Computed sequence changes in a helical minibinder against an IS200-like transposase domain

The site considered here sets two chemical demands side by side. It is crowded with lysine and arginine, which call for acidic partners, yet among these charges lie a methionine, valines and aromatic rings that are best covered by nonpolar surface. A nearby loop adds a third demand, since its exposed backbone can accept or donate hydrogen bonds only if a polar group reaches it. A binder has to meet all three without burying a charge that has no partner. The target is the transposase IS200-like domain-containing protein, from Bacteria, and the binder is a minibinder of 87 residues.

Target sequence: MVGMPRTPREKSPTGIYHIIMRGVNRQRIFEDHEDRQKLLEKLFKFRGVSGYRIFAYCLMDNHIHILIQENKEPLSRAMKRLSSSYVMYFNHKYERVGHLFQERYRSEVVDNDRYLLTALRYIHQNPLKAKMVEDVTSYRWSSYNEYLNDGYLVDKDFVLELFGPSREKALAQFIAFHGEINDDKCIEMKNRE

Starting binder sequence: QFTEEEKEILRALLDALQELFEVFKKVYPKYTNDEDFEDFLRFWKRYLEYMEELYENGEYDEFVEIMYFLVDAIIDFFETFLEELLQ

Predicted starting complex, target first:
């Protein structure tokens, strides 16, 4: 058994997916804070043309997690805009040529609110579980703090309303949810070279 | 292996991409207002320089691969630009 054939991406009835974009050969896709900032700026900018909604993100060293809802433009098209634009920046800055990201991003369908919240927590806790920080509030490059403070990229209202109609109570429950001990697993990447 | 005719085609394509770069560079500033334009121009210029190096070194397979990547990126940029302009 050499390997499994590729399968078509499952289509989400909600249009919501948890995706991973990873560097080729496990290479770093961010070398400094400016690089991460640039990626977030492009993700924000392309909302206008692509129409997607973001519920969570986390920018690790060699991969990106995004909890995202496609709209008028298919998700694959939107992610190609983002990756092409970021690669133009990154390859120039670091005097590189060629591909930065794996050809196909990984995706998992999110078809219910319970799983959406599980995926959201998983994404926000990734740096904690990777021992990059000691708590979720300490990682500048995830969306957790956007929910607590002024933020503009994630659709806070959509997510917080899942915890209830009172904003103050919903936020308290959101925080408590992230503090629960868990062994969440959302995406398993297929073994690929 | 690339034939001499194929090498001439590759040179012509590189020259065409260089000419397009110069035209776009002159015209585009009338419409730009952000860093994406700067990133795009720097990227394009860097790739033209790298393709020239590949051609001079006889690395035609990689030249073609890089050319496809560059052309694809140029198309993506123009599509985004046009869609933003027409909004």
């Amino acid at each position: 058994m050499v390997g499994m054939p590729r399968t078509p991406r499952e289509k989400s009835p909600t249009g919501i997916y948890h995706i991973i974009m990873r560097g080729v050969n496990r290479q770093r896709i961010f070398e400094d804070h400016e690089d991460r900032q640039k990626l977030l700026e492009k993700l924000f900018k392309f909302r206008g043309v692509s129409g997607y909604r973001i519920f969570a993100y986390c920018l690790m060293d060699n991969h990106i997690h995004i909890l995202i809802q496609e709209n008028k433009e298919p998700l694959s098209r939107a992610m190609k805009r983002l990756s092409s634009s970021y690669v133009m920046y990154f390859n120039h800055k670091y005097e590189r040529v060629g591909h930065l990201f794996q050809e196909r991003y990984r995706s998992e369908v999110v078809d219910n609110d319970r799983y959406l919240l599980t995926a959201l927590r998983y994404i926000h806790q990734n740096p904690l579980k990777a021992k990059m920080v000691e708590d979720v509030t300490s990682y500048r490059w995830s969306s957790y703090n956007e929910y607590l403070n002024d933020g503009y990229l994630v659709d806070k209202d959509f997510v917080l309303e899942l915890f209830g109609p009172s904003r103050e109570k919903a936020l308290a429950q959101f925080i408590a949810f992230h503090g629960e001990i868990n062994d969440d697993k959302c995406i398993e990447m297929k073994n690929r070279e | 292996q690339f034939t001499e005719e194929e090498k001439e085609i590759l040179r012509a394509l590189l020259d065409a991409l260089q000419e397009l770069f110069e035209v776009f560079k002159k015209v585009y500033p009338k419409y730009t207002n952000d860093e994406d334009f700067e990133d795009f121009l720097r990227f394009w210029k860097r790739y033209l320089e790298y393709m020239e190096e590949l051609y001079e070194n006889g690395e035609y397979d990689e030249f073609v691969e890089i050319m496809y990547f560059l052309v694809d990126a140029i198309i993506d940029f123009f599509e985004t630009f046009l869609e933003e302009l027409l909004q």

Every structure and every outcome below is a model prediction, not a measurement, and experiments could show different effects on binding.

In the starting model, helices 2 and 3 of the binder carry most of the interface. On helix 2, binder Asp36 and Asp39 form salt bridges with target lysines, Phe40 and Phe43 pack against target Met88, and Tyr47 reaches target Asn91 and the backbone of target Gly98. On helix 3, binder Asp72, Asp76, Glu79 and Glu83 face target Lys80, Arg77 and Arg81, while Phe69 covers target Val87, Gly98 and His99. Each mutant below is compared with the parent sequence, meaning the best design up to that point.

The first mutant combines Glu38Lys on helix 2 with Asp76Glu on helix 3. Verdict: a binder predicted to be improved, and both replacements enter the parent sequence. Residue 38 has no steady target contact before or after. Asp76 bridges target Arg77 and Lys80 and hydrogen-bonds to target Ser84; Glu76 keeps only the Arg77 bridge but packs on Lys80, Arg81 and Ser84. Binder Phe77 also gains contact with target Met88. The longer acid probably still suits this basic patch, but the two replacements are not separated, so neither can be credited.

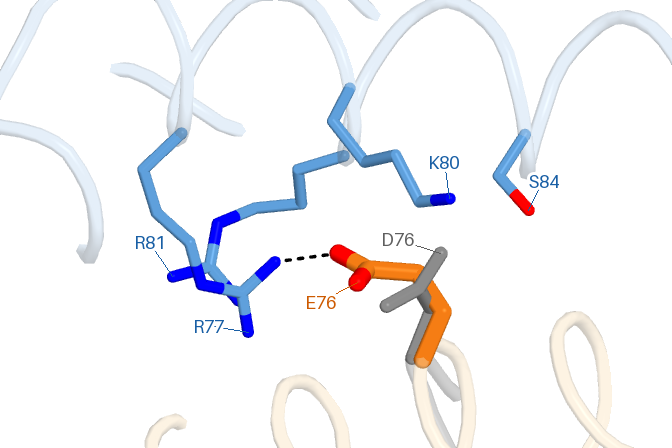
Asp76Glu, with the old binder side chain in gray, the new one in orange, and target Arg77, Lys80, Arg81 and Ser84 in blue. Only one of the repeated predictions is pictured each time, with dashes for its possible hydrogen bonds; the text counts only contacts that most of the models share.

The next mutant carries Arg42Val, on helix 2. The replacement is predicted to compromise affinity for the target, and the parent sequence stands. Both Arg42 and Val42 pack on target His92, so the direct contact survives. The losses are next door: binder Asp39 no longer bridges target Lys38 and Lys42, and Asp36 no longer packs on target Lys45, while Tyr47 gains packing on target Gly98. The weakened charge pairing may account for the drop.

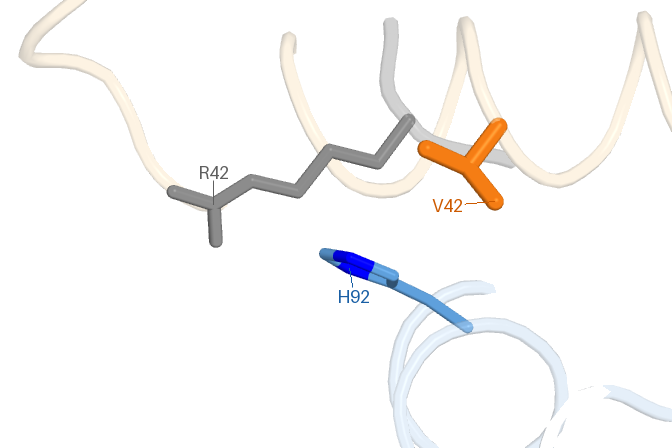
Arg42Val on the binder, beside target His92.

Tyr47Phe, also on helix 2, removes a single hydroxyl group. Binding to the target drops steeply, per model, and the replacement is dropped. Tyr47 packs on target Val97 and hydrogen-bonds to target Asn91 and to the backbone of target Gly98. For Phe47 the model gives no dependable placement, so its new contacts cannot be read. The likely reason is that phenylalanine keeps the ring but has no polar group with which to make those hydrogen bonds.

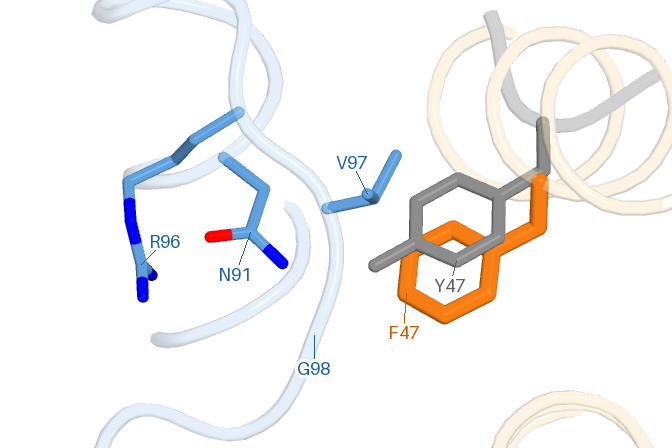
Tyr47Phe on the binder, with target Asn91, Arg96, Val97 and Gly98.

Tyr47Phe returns in the following mutant, now joined by Phe43Arg one turn earlier on helix 2. As long as both are included, the binder is expected to fall far short of the parent sequence, which is kept. Phe43 packs on target Met88, and Tyr47 makes the contacts just described; neither new side chain is placed reliably. Tyr47Phe alone already has a large predicted cost, so this pair does not show what Phe43Arg adds.

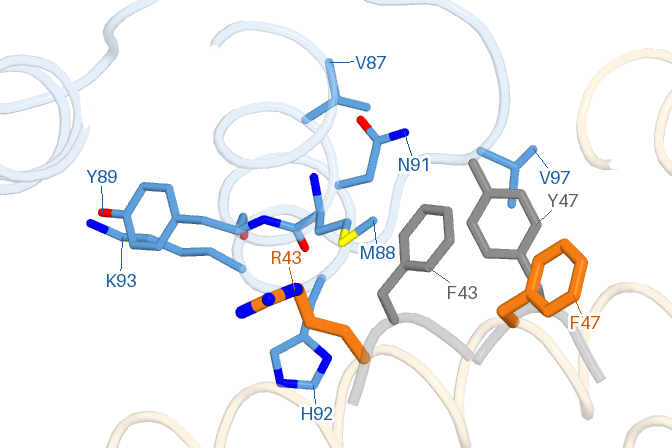
Phe43Arg and Tyr47Phe laid onto the earlier design's pose, with target Val87, Met88, Tyr89, Asn91, His92, Lys93 and Val97.

Asp39Phe puts an aromatic ring in place of an acid in the middle of helix 2. Given this replacement, the model expects binding that is greatly diminished, and the parent sequence is unchanged. Asp39 bridges target Lys38 and Lys42 and packs on target Tyr89. The model does not settle on a trustworthy position for Phe39. A neutral ring cannot pair with the two lysines, which plausibly explains much of the loss.

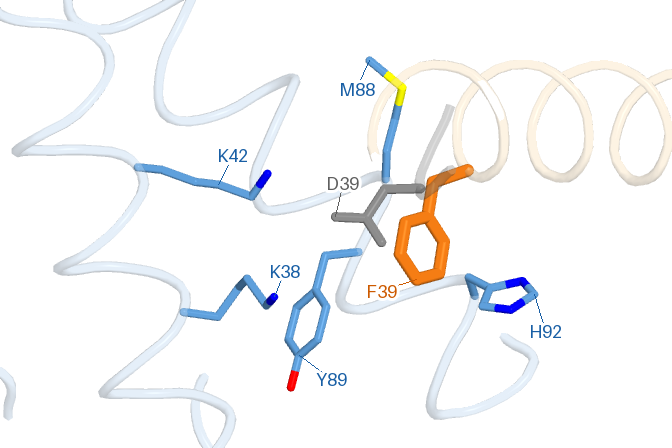
Asp39Phe on the binder, with target Lys38, Lys42, Met88, Tyr89 and His92.

Glu79Gln, on helix 3, exchanges an acid for its neutral amide of similar size. There is reason to expect that it makes binding neither stronger nor weaker, and it is not carried forward. Glu79 forms a salt bridge with target Arg77, whereas Gln79 makes only marginal contact with it. The bridge therefore seems to contribute little by itself, perhaps because binder Glu76 also pairs with Arg77.

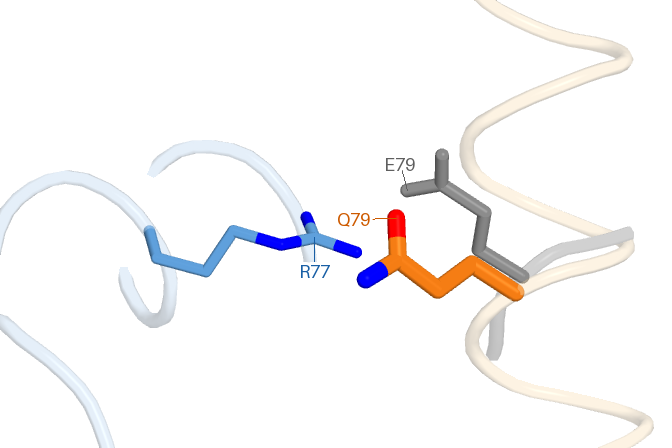
Glu79Gln on the binder, beside target Arg77.

The next mutant pairs Asp39Glu with Phe40Trp, neighbors on helix 2. Verdict: a binder predicted to be badly impaired, and neither replacement is kept. Asp39 serves target Lys38, Lys42 and Tyr89, and Phe40 packs on target Met88. Both new side chains are larger and neither has a confident placement. Extra bulk may be hard to fit here, but the mutant cannot say which replacement does the damage.

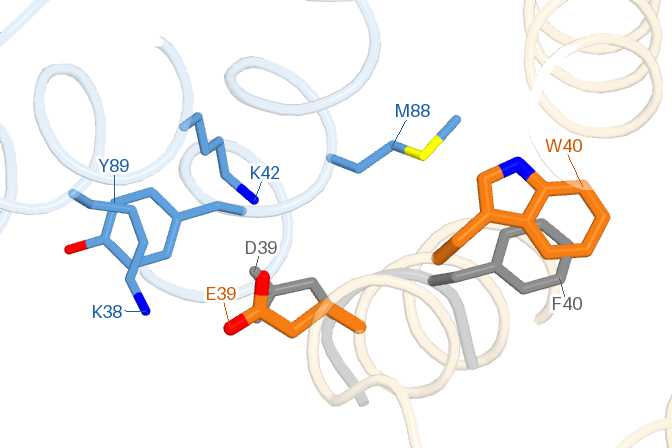
Asp39Glu and Phe40Trp on the binder, with target Lys38, Lys42, Met88 and Tyr89.

Tyr50Phe, further along helix 2, again takes away one hydroxyl. The replacement is predicted to compromise affinity for the target, and Tyr50 is retained. Both side chains pack on target Val97, and binder Arg46 even gains a hydrogen bond to the backbone of target Arg96. The listed contacts do not explain the loss; they show only that packing on Val97 is not the whole role of Tyr50.

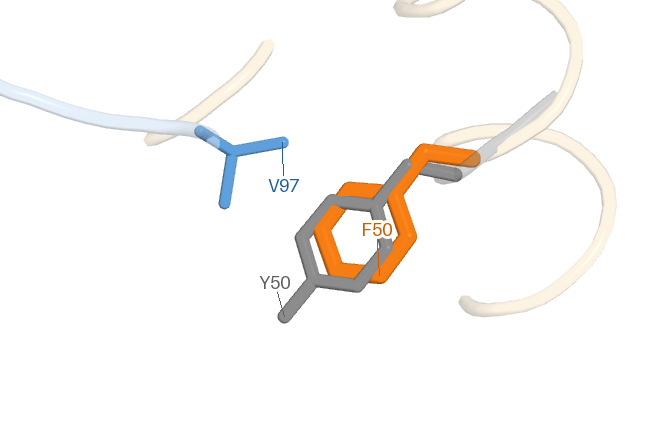
Tyr50Phe on the binder, beside target Val97.

Tyr47His places a smaller, polar ring at position 47. Binding to the target rises, per model, and His47 joins the parent sequence. It gives up the hydrogen bond to target Asn91 but keeps the packing on target Val97 and the hydrogen bond to the backbone of target Gly98. Binder Arg46 now packs on Val97 and Asp39 on target Met88, although Asp39 loses its bridges to target Lys38 and Lys42, and Asp36 its packing on target Lys45. Taken with Tyr47Phe, the result suggests that a ring with a polar group is what matters here.

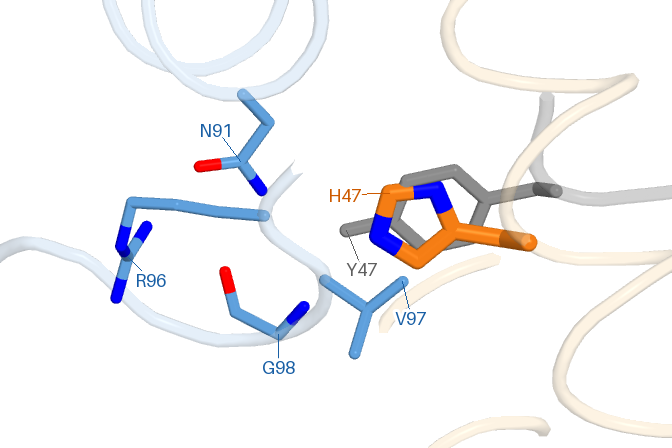
Tyr47His on the binder, with target Asn91, Arg96, Val97 and Gly98.

Phe77Leu, on helix 3, swaps an aromatic side chain for a branched aliphatic one. As long as it is included, the binder is expected to underperform the parent sequence, so Phe77 stays. Phe77 packs on target Met88; Leu77 packs on Met88 and on target Ser84 and Ser85 as well. The longer contact list does not account for the loss, though the missing aromatic ring may.

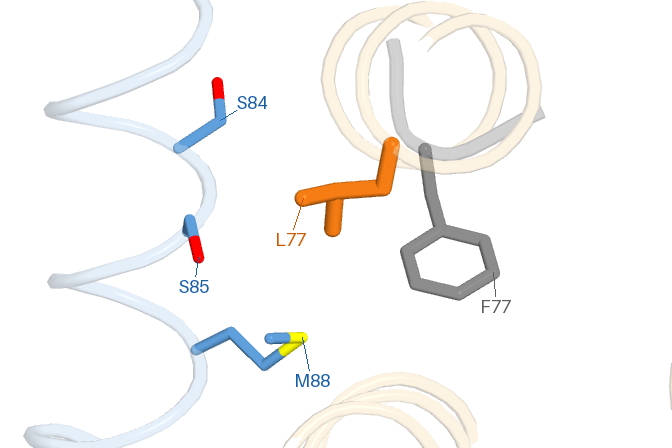
Phe77Leu on the binder, with target Ser84, Ser85 and Met88.

Phe43Arg is now tested by itself. Given this replacement, the model expects binding that is greatly diminished, and Phe43 remains in the parent sequence. Phe43 packs on target Met88, while Arg43 has no position the model can vouch for. This isolates the cost of the replacement: a positive charge in place of a nonpolar ring probably suits neither Met88 nor a surface already rich in positive charge.

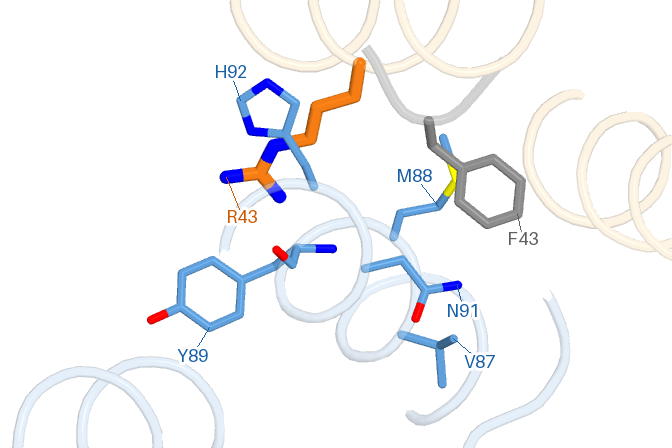
Phe43Arg on the binder, with target Val87, Met88, Tyr89, Asn91 and His92.

Arg42Val is tried again, this time in a parent sequence that carries His47. There is reason to expect that it now makes binding stronger, and Val42 is carried forward. As before, residue 42 packs on target His92 in either form. In this background, however, binder Asp39 gains a hydrogen bond to His92, and the Asp39 lysine bridges lost in the earlier attempt were already absent. The value of Val42 therefore appears to depend on what occupies position 47.

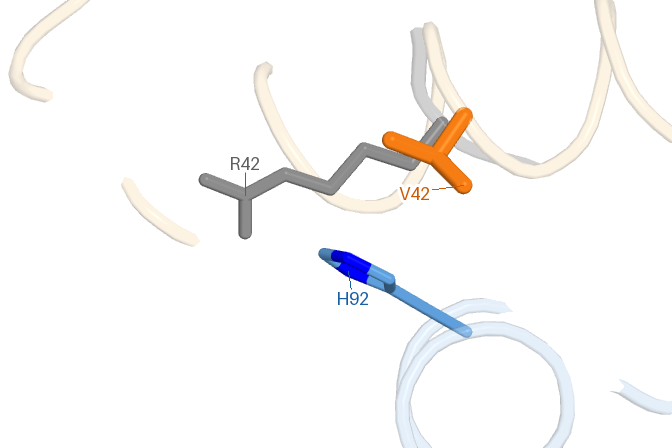
Arg42Val on the binder carrying His47, beside target His92.

Phe77Tyr keeps the ring on helix 3 and adds a hydroxyl. Verdict: a binder predicted to be equivalent, so the parent sequence keeps Phe77. Both residues pack on target Met88, and no new hydrogen bond appears. Set against Phe77Leu, this suggests that the aromatic ring is the useful feature and that the hydroxyl is tolerated without helping.

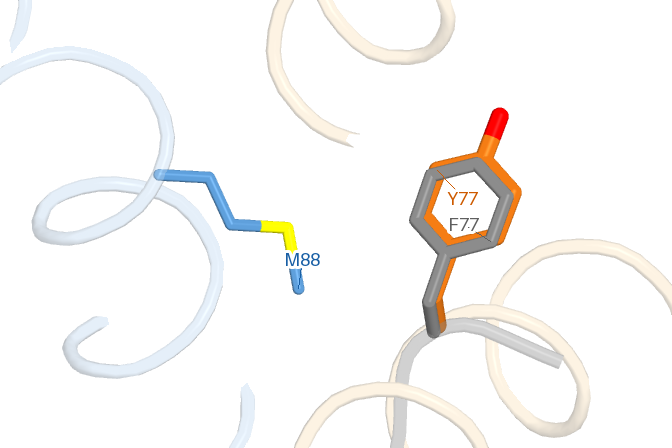
Phe77Tyr on the binder, beside target Met88.

Glu35Ser, near the start of helix 2, replaces an acid with a small polar residue. The replacement is predicted to spare affinity for the target, and it is not adopted. Glu35 bridges target Lys38, a contact that all but vanishes with Ser35, while binder Phe69 gains packing on target Val87. The Lys38 bridge seems to be worth little, possibly because it lies toward the edge of the contacts.

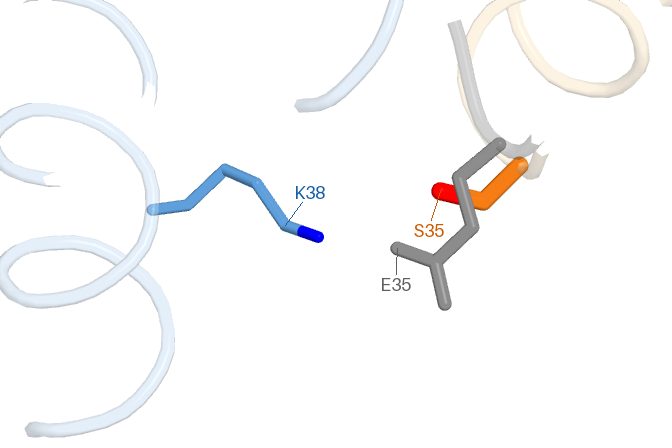
Glu35Ser on the binder, beside target Lys38.

The next mutant joins Phe69Tyr and Ala73Met, one turn apart on helix 3. Binding to the target rises, per model, and both replacements enter the parent sequence. Tyr69 keeps the packing on target Gly98 and His99 and adds a hydrogen bond to the backbone of Gly98. Ala73 has only slight contact with the target, whereas Met73 packs on target Ser84, Val87 and Met88. An added polar group and a longer nonpolar side chain both plausibly suit their surroundings, but the gain belongs to the pair.

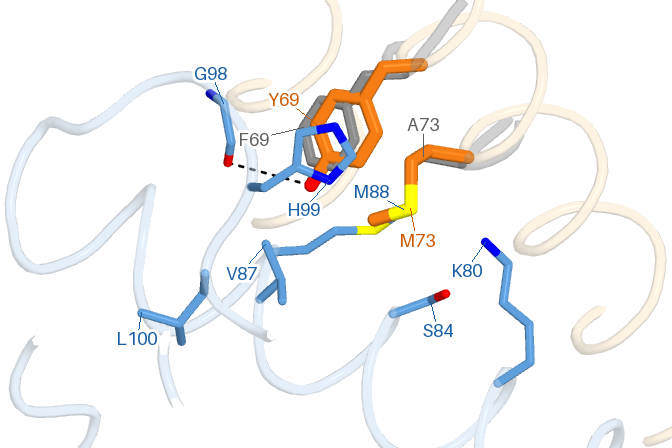
Phe69Tyr and Ala73Met on the binder, with target Lys80, Ser84, Val87, Met88, Gly98, His99 and Leu100.

Gln18Val lies on helix 1, away from the interface. As long as it is included, the binder is expected to track the parent sequence closely, and Gln18 is kept. Neither side chain has a steady target contact, which fits the absence of a predicted effect.

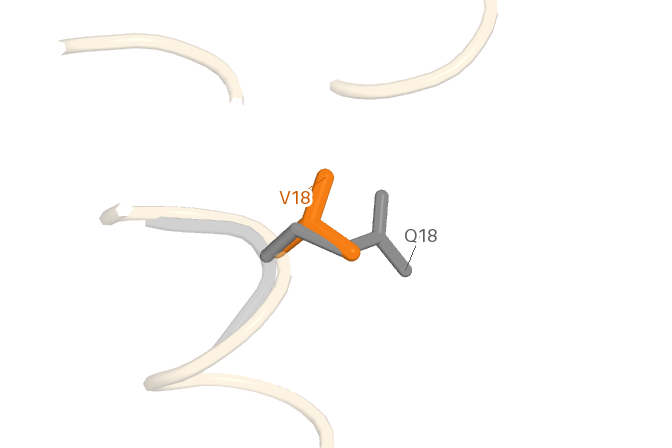
Gln18Val on the binder, where no target residue is close enough to be drawn.

Tyr69Asp and Glu76Trp, both on helix 3, are combined next. Given the two together, the model expects binding that is greatly diminished, and the parent sequence is retained. Asp69 still packs on target Gly98 and His99 and hydrogen-bonds to His99, but the bond from Tyr69 to the Gly98 backbone is gone. Trp76 touches more target residues than Glu76 did, yet loses the salt bridge with target Arg77. Binder His47 also loses its hydrogen bond to the Gly98 backbone. Giving up that bridge probably hurts, though the shares of the two replacements remain unknown.

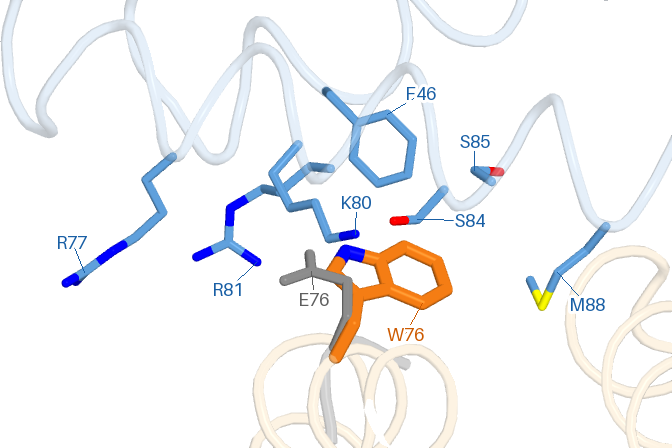
Glu76Trp on the binder, with target Phe46, Arg77, Lys80, Arg81, Ser84, Ser85 and Met88.

Leu13Ile, on helix 1, exchanges two nonpolar side chains of equal size but different branching. There is reason to expect that it makes binding neither stronger nor weaker, and Leu13 stays. Neither residue has a steady target contact, so little direct effect would be expected.

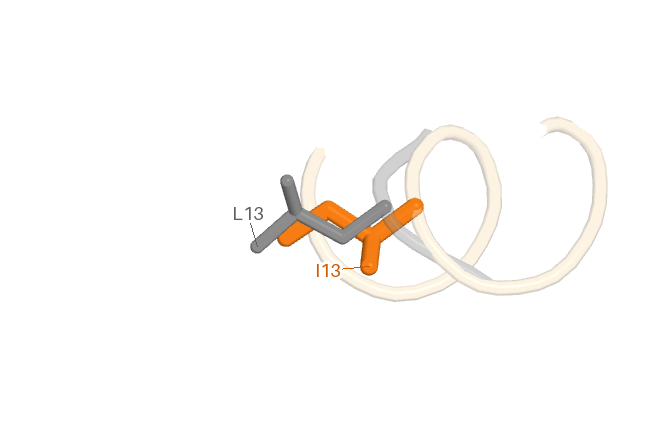
Leu13Ile on the binder, where no target residue is close enough to be drawn.

The best design overall is thus the parent sequence that gained Phe69Tyr and Ala73Met. It also carries Glu38Lys, Arg42Val, Tyr47His and Asp76Glu, and it is predicted to bind far better than the starting design.

Final binder sequence: QFTEEEKEILRALLDALQELFEVFKKVYPKYTNDEDFKDFLVFWKRHLEYMEELYENGEYDEFVEIMYYLVDMIIEFFETFLEELLQ

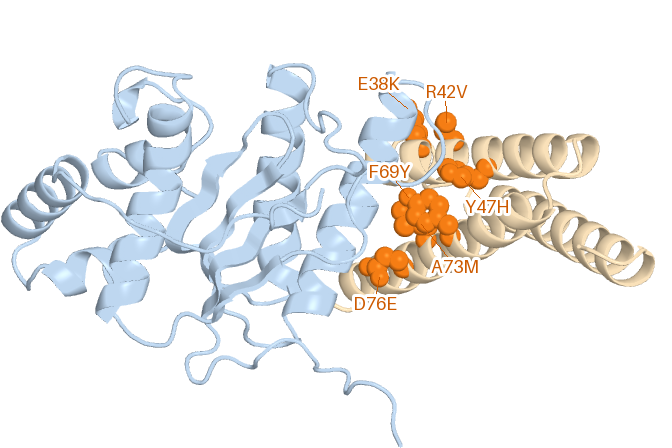
The whole final complex, with the target in pale blue, the binder in pale orange, and the side chains that differ from the start as orange spheres.

For this target, the predictions favor a binder that sorts its chemistry by position. Along helix 2, position 43 needs a nonpolar aromatic residue over target Met88, and arginine there is strongly disfavored. Position 47 needs a ring with a polar group that reaches the Gly98 backbone: histidine is preferred to tyrosine, and phenylalanine is to be avoided. Position 50 favors tyrosine over phenylalanine, for reasons the contacts leave open. Position 39 favors aspartate over phenylalanine; glutamate there failed only in company with Phe40Trp, so that verdict is shared. Valine at position 42 is favored once histidine occupies position 47, but not beside tyrosine.

On helix 3, position 77 wants an aromatic ring, either phenylalanine or tyrosine, rather than leucine. Tyrosine at 69 with methionine at 73 is favored as a pair, and glutamate at 76 comes with a gain shared with Glu38Lys. Replacing Tyr69 with aspartate and Glu76 with tryptophan together is best avoided. Acidic residues suit the lysines and arginines in general, but not every salt bridge counts equally, since those of Glu35 and Glu79 can be lost at little predicted cost. The two helix 1 changes, away from the target, make no predicted difference, so effort is better spent on the side chains that face it.